The target is a carrier domain-containing protein from Roseobacteraceae.

Target sequence: MADDVRDKVILIVQDTLRAESGRDDLLVAPEDSMDTVPEWDSLNFMRVFLSINEAFEITPDFDDAIHYTSVAKLTDFLREQVT

Starting nanobody, numbered sequentially along the chain: QVQLQESGGGLVQAGGSLRLSCAASGNTFGINLMGWYRQAPGKERELVASILHFGATDYADSVKGRFTISRDNAKNTVYLQMNSLKPEDTAVYYCAALEVVPLDGPPRSWELTLYWGQGTQVTVSS

Every structure and outcome here is a computer prediction, not a measurement.

Problem: Could G35F weaken the nanobody's predicted interaction with the target?

Solution: Yes, it likely weakens it a great deal. The binder's Gly35, in CDR1, only grazes target Phe62, and with phenylalanine there the complex has no reliable arrangement. Glycine has no side chain, so it may leave room that the target's ring needs. The starting design remains the baseline.

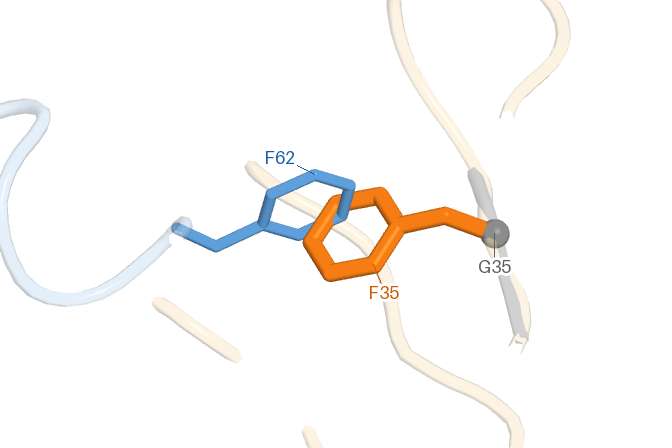
G35F on the earlier pose beside target Phe62, with the old residue gray, the new one orange and the target's residues blue. The close-ups each come from a single predicted structure, whose polar contacts are dashed; the text follows the consensus of the predictions, so the two can differ.

Problem: Is the N32F/R108W mutant predicted to bind worse than the baseline?

Solution: Yes, far worse, so neither swap stays. The binder's Asn32, in CDR1, rests against target Leu43 and Met46, while its Arg108, in CDR3, hydrogen bonds to the target backbone at Met34 and Pro38. With two aromatics in their place, the binder's position becomes uncertain. Either swap could be responsible.

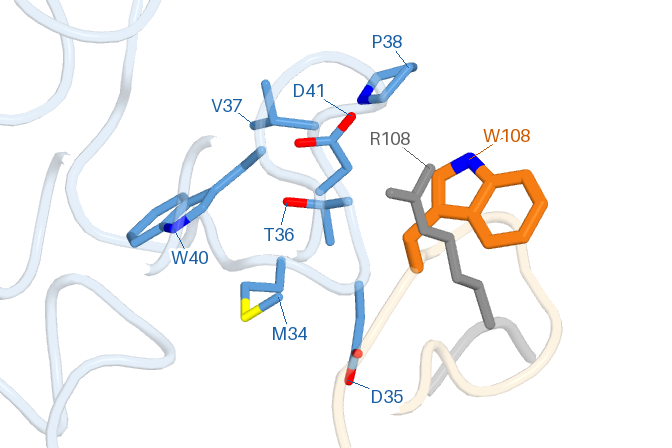
R108W on the earlier pose, beside the target stretch from Met34 to Asp41.

Problem: Does N32V/S109R weaken or strengthen the binder's modelled grip?

Solution: It is predicted to strengthen it, and this mutant becomes the baseline. Binder Val32 keeps target Met46 and trades Leu43 for Phe45, nonpolar company that suits valine. In CDR3, Arg109 lies against target Asp35, which serine only brushed, and the backbone of binder Trp110 gains a hydrogen bond to that aspartate. Some contacts disappear, including binder Leu33 with target Met46, and neither swap can be credited alone.

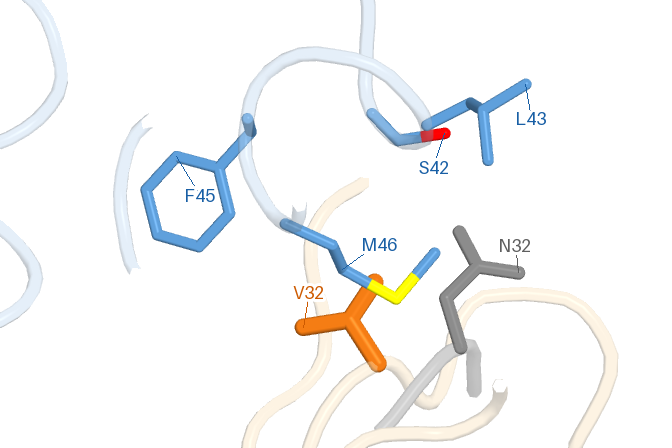
N32V with target Ser42, Leu43, Phe45 and Met46.

Problem: Could L114E weaken the modelled interaction?

Solution: Yes, a large loss is expected, and the baseline stands. Leu114 in the binder's CDR3 sits against target Phe62. Glutamate finds no lasting partner, and the binder docks differently. A carboxylate is costly to bury, which probably makes it a poor neighbour for that ring.

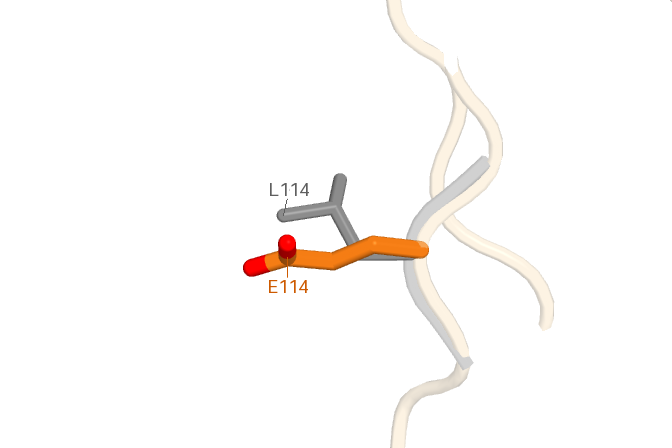
L114E with the old binder overlaid on the new pose and no target residue close enough to draw.

Problem: Is M34L/A97L expected to bind worse than the baseline?

Solution: Yes, it is predicted to be worse, and both swaps are dropped. The binder's Met34 (CDR1) and Ala97 (CDR3) each skim target Phe62. Neither leucine makes a consistent contact, and the binding arrangement changes. Such faint contacts explain little, so the effect may come through the nanobody's own packing.

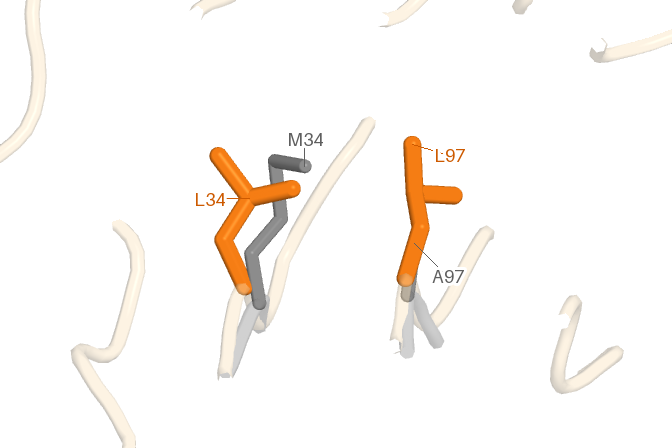
M34L/A97L with the old binder overlaid on the new pose and no target residue within drawing range.

Problem: Does R108W by itself loosen or tighten the predicted grip?

Solution: It should loosen it severely, so arginine stays. In the baseline, binder Arg108 hydrogen bonds to the target backbone at Met34, Pro38 and Trp40. The mutant cannot be placed with confidence. Arginine can donate to several carbonyls at once, a role that tryptophan's single ring NH presumably cannot fill. This swap may also account for the N32F/R108W result.

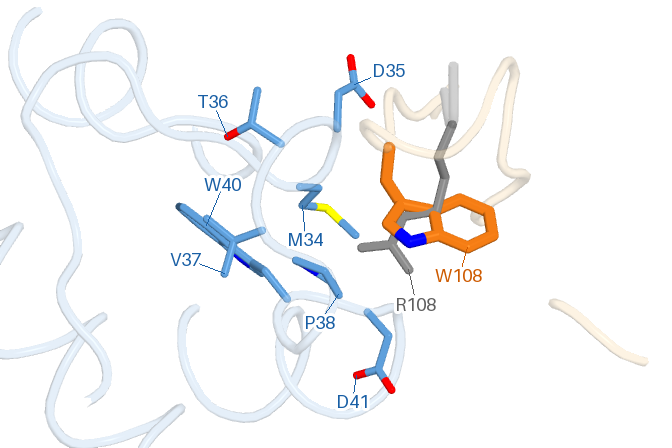
R108W on the earlier pose, with target residues including Met34, Pro38 and Trp40.

Problem: Could W110L weaken the computed interaction?

Solution: Yes, it likely weakens it sharply, and the swap is discarded. Binder Trp110 spreads across target Met34, Asp41 and Ser42 and hydrogen bonds to the backbone of that methionine. With leucine, no dependable complex emerges. Leucine lacks both the broad ring and its NH, and this target loop may need both.

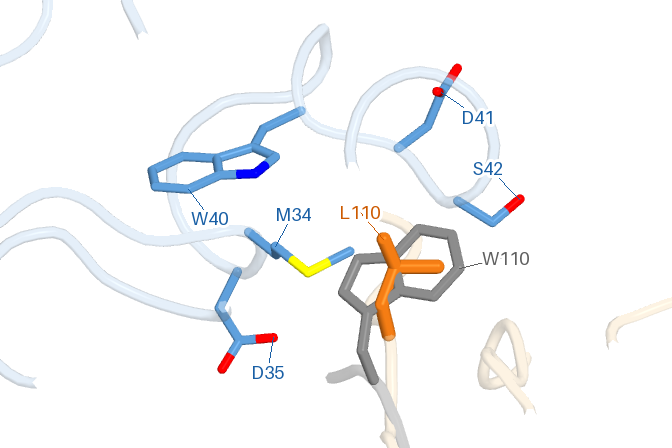
W110L with target Met34, Asp35, Trp40, Asp41 and Ser42.

Problem: Is the A56H mutant a worse predicted binder than the baseline?

Solution: Yes, much worse, so alanine remains. Ala56 in the binder's CDR2 touches target Leu50, whereas histidine meets target Met34 in a rearranged complex. The larger, more polar ring may not fit beside the helix carrying Leu50.

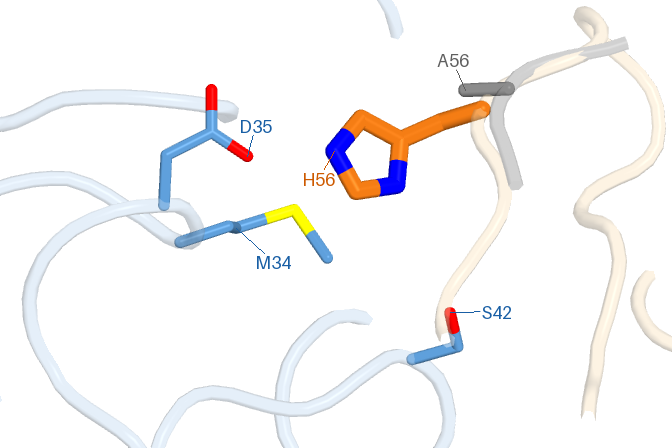
A56H with the old binder overlaid on the new pose, near target Met34, Asp35 and Ser42.

Problem: Does L114Y weaken or strengthen the modelled hold?

Solution: It is expected to weaken it greatly, and leucine stays. Binder Leu114 contacts target Phe62, but tyrosine only grazes target Leu43 as the binder sits differently. Both a charged and an aromatic replacement fare badly here, suggesting that leucine's size matters along with its hydrophobicity.

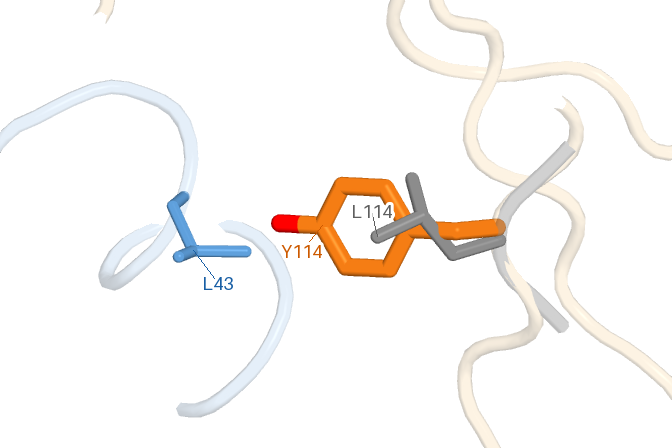
L114Y with the old binder overlaid on the new pose, near target Leu43.

Problem: Could D58M weaken the predicted interaction?

Solution: Unlikely; it should strengthen it, and D58M joins N32V/S109R in the baseline. Asp58 in the binder's CDR2 lies against target Pro60, while methionine lies against Thr59. Binder Arg108 also regains contact with target Asp35, where binder Arg109 packs less closely but forms a salt bridge. A flexible, uncharged side chain at 58 may simply be cheaper to shield from water.

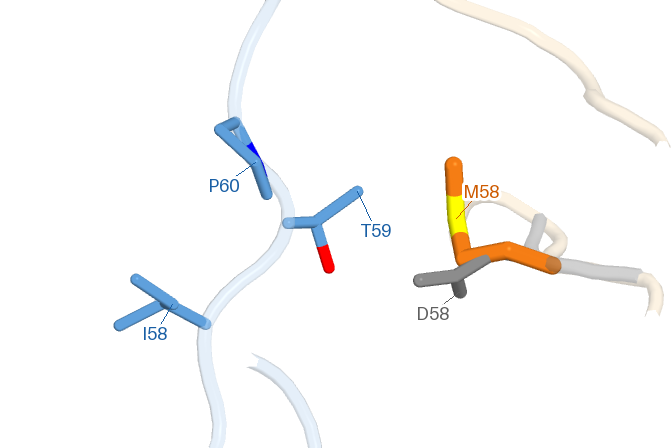
D58M with target Ile58, Thr59 and Pro60.

Problem: Is L98F predicted to bind worse than this baseline?

Solution: Yes, by a wide margin, and it is set aside. Either residue at this CDR3 position reaches target Phe45 and Ala65. With phenylalanine, however, binder Leu112 loses both of those partners, and binder Arg108 slips off target Asp35. The bigger ring seems to crowd a neighbour out of a shared patch.

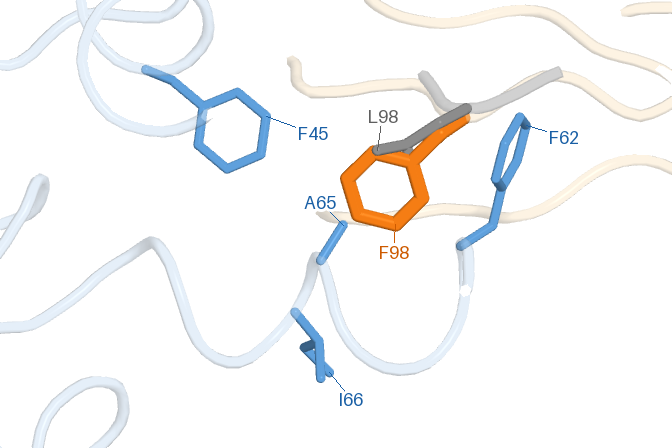
L98F with target Phe45, Phe62, Ala65 and Ile66.

Problem: Does V32F/L112F loosen or tighten the computed grip?

Solution: It should loosen it greatly, so neither swap is kept. Binder position 32 still meets target Phe45 and Met46, and position 112 still meets target Phe45, Ala65, Ile66 and Thr69. Around them, binder Leu52 moves from target Met46 to Leu50, binder His53 loses Met46, and binder Leu98 moves from target Phe45 to Phe62. Added bulk at either site may be displacing the surrounding side chains.

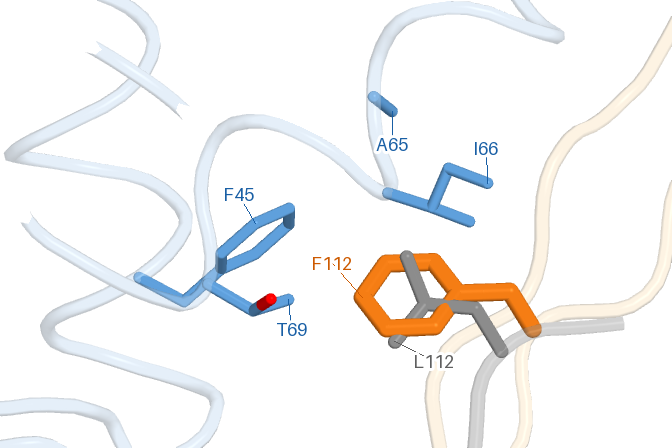
L112F with target Phe45, Ala65, Ile66 and Thr69.

Problem: Could H53F weaken the modelled interaction?

Solution: Unlikely; it should stay similar, and the baseline keeps histidine. Both rings at this CDR2 position rest on target Met46, with no other contact changing. Histidine's polar nitrogens therefore appear to contribute little here.

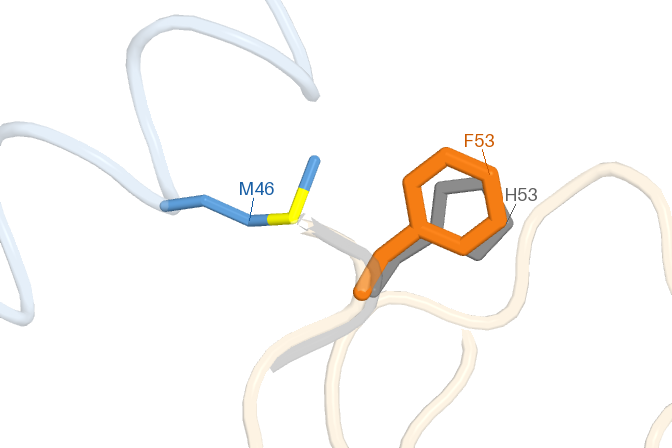
H53F with target Met46.

Problem: Is the R109T mutant expected to bind worse than the baseline?

Solution: No, the predictions are comparable, and arginine is retained. Binder Arg109 forms a salt bridge with target Asp35, whereas threonine simply touches it, and binder Arg108 no longer nestles against target Asp35 or Pro38. The charge pair looks dispensable, perhaps because water competes for both partners.

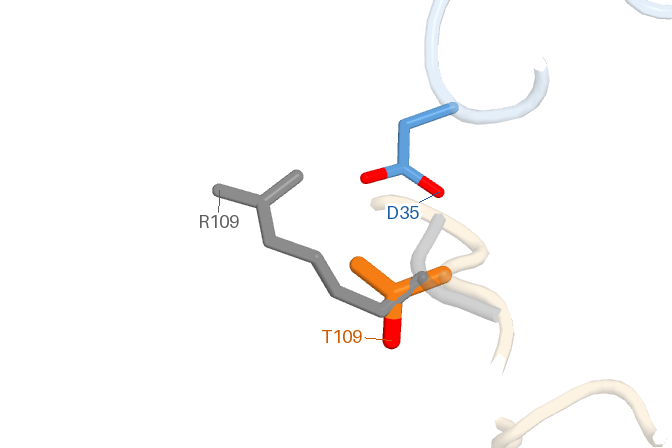
R109T with target Asp35.

Problem: Does V32P weaken or strengthen the predicted hold?

Solution: It is expected to weaken it sharply, so valine stays. Proline keeps the contacts with target Phe45 and Met46, while binder Leu98 loses target Ala65 and binder Arg109 settles against target Asp35. These changes hardly explain so large a drop. Proline's rigid backbone and missing NH may strain CDR1.

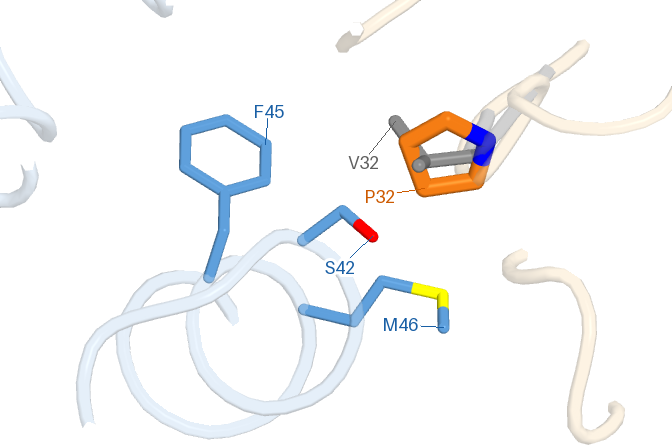
V32P with target Ser42, Phe45 and Met46.

Problem: Could L33Y/G35V weaken the computed interaction?

Solution: Yes, it likely weakens it severely, and the baseline holds. In CDR1, Tyr33 keeps leucine's target partners, Phe49 and Phe62, and adds Met46. Binder Val35 presses on Phe62, which glycine only grazed. Despite further new contacts from CDR2, binder Leu47 and Ser50 lose target Phe62, and binder Val32 loses target Phe45. Extra bulk from either swap may push Phe62 out of its seat.

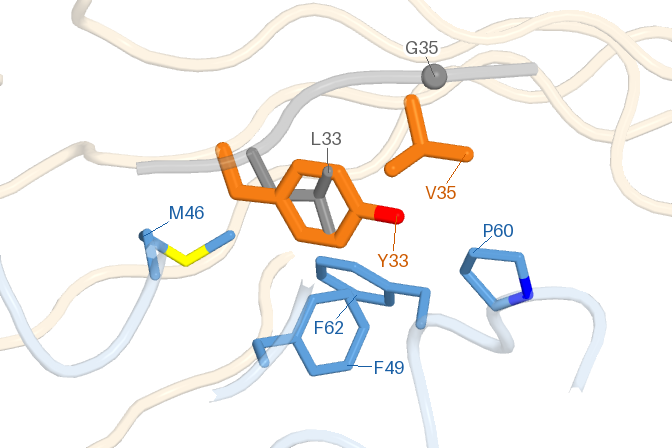
L33Y/G35V with target Met46, Phe49, Pro60 and Phe62.

Problem: Is L52N a worse predicted binder than the baseline?

Solution: Yes, far worse, and it is not carried forward. Both leucine and asparagine at this CDR2 position touch target Met46. In the mutant, binder Leu33 also reaches Met46, and binder Phe54 trades target Leu50 for Leu43. A polar amide is probably a poor substitute for leucine against a greasy methionine, even though the contact survives.

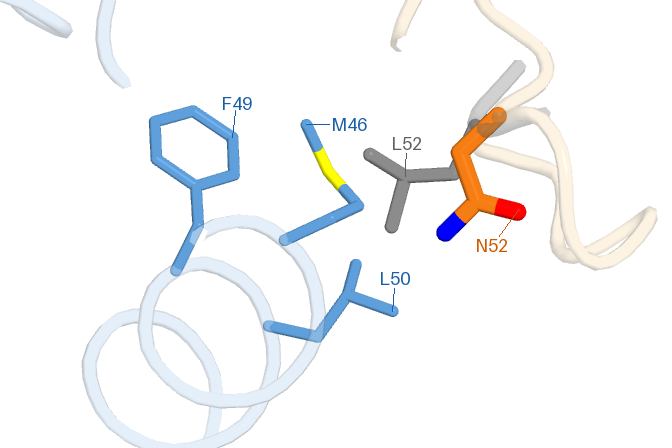
L52N with target Met46, Phe49 and Leu50.

Problem: Does L33P/G35L loosen or tighten the modelled grip?

Solution: It should loosen it a great deal, so both swaps are dropped. The binder docks differently: its residue 33 leaves target Phe49 and Phe62 for Ser42 and Met46, and its residue 35 leaves the edge of Phe62 for target Leu43. Proline may distort CDR1, and leucine may fill the room glycine leaves, but the two effects cannot be separated.

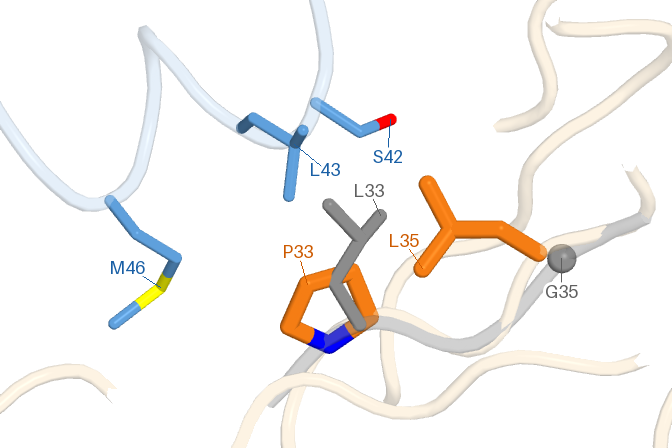
L33P/G35L with the old binder overlaid on the new pose, near target Ser42, Leu43 and Met46.

The best design overall is N32V/D58M/S109R, which has a confidently modelled interface and is predicted to be far better than the start.

Final sequence: QVQLQESGGGLVQAGGSLRLSCAASGNTFGIVLMGWYRQAPGKERELVASILHFGATMYADSVKGRFTISRDNAKNTVYLQMNSLKPEDTAVYYCAALEVVPLDGPPRRWELTLYWGQGTQVTVSS

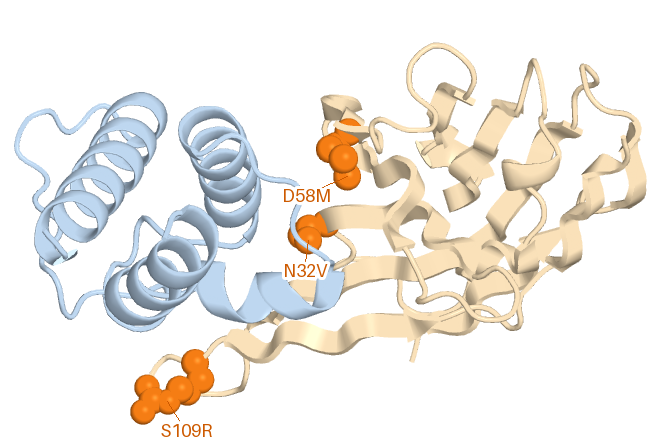
The final complex, with the target pale blue, the binder pale orange and the side chains that differ from the start as orange spheres.

So what does this target want? The predictions favor a snug, mostly nonpolar seat for target Phe62, lined by binder Leu33, Tyr37, Leu47, Ser50, Ala96 and Leu114, with Tyr37 hydrogen bonding to the target backbone and Gly35 apparently leaving room. Against the target helices, around Phe45, Met46 and Ala65, they favor moderate aliphatic side chains at binder Val32, Leu52, Leu98 and Leu112, along with a small Ala56 beside target Leu50.

The target loop from Met34 to Asp41 is best matched by hydrogen bond donors, namely binder Arg108 and Trp110. Methionine is preferred to aspartate at binder position 58, while position 53 tolerates phenylalanine and 109 tolerates threonine. The predictions argue against added bulk around target Phe45 and Phe62, polar replacements for the binder's contacting leucines, and proline in this stretch of CDR1.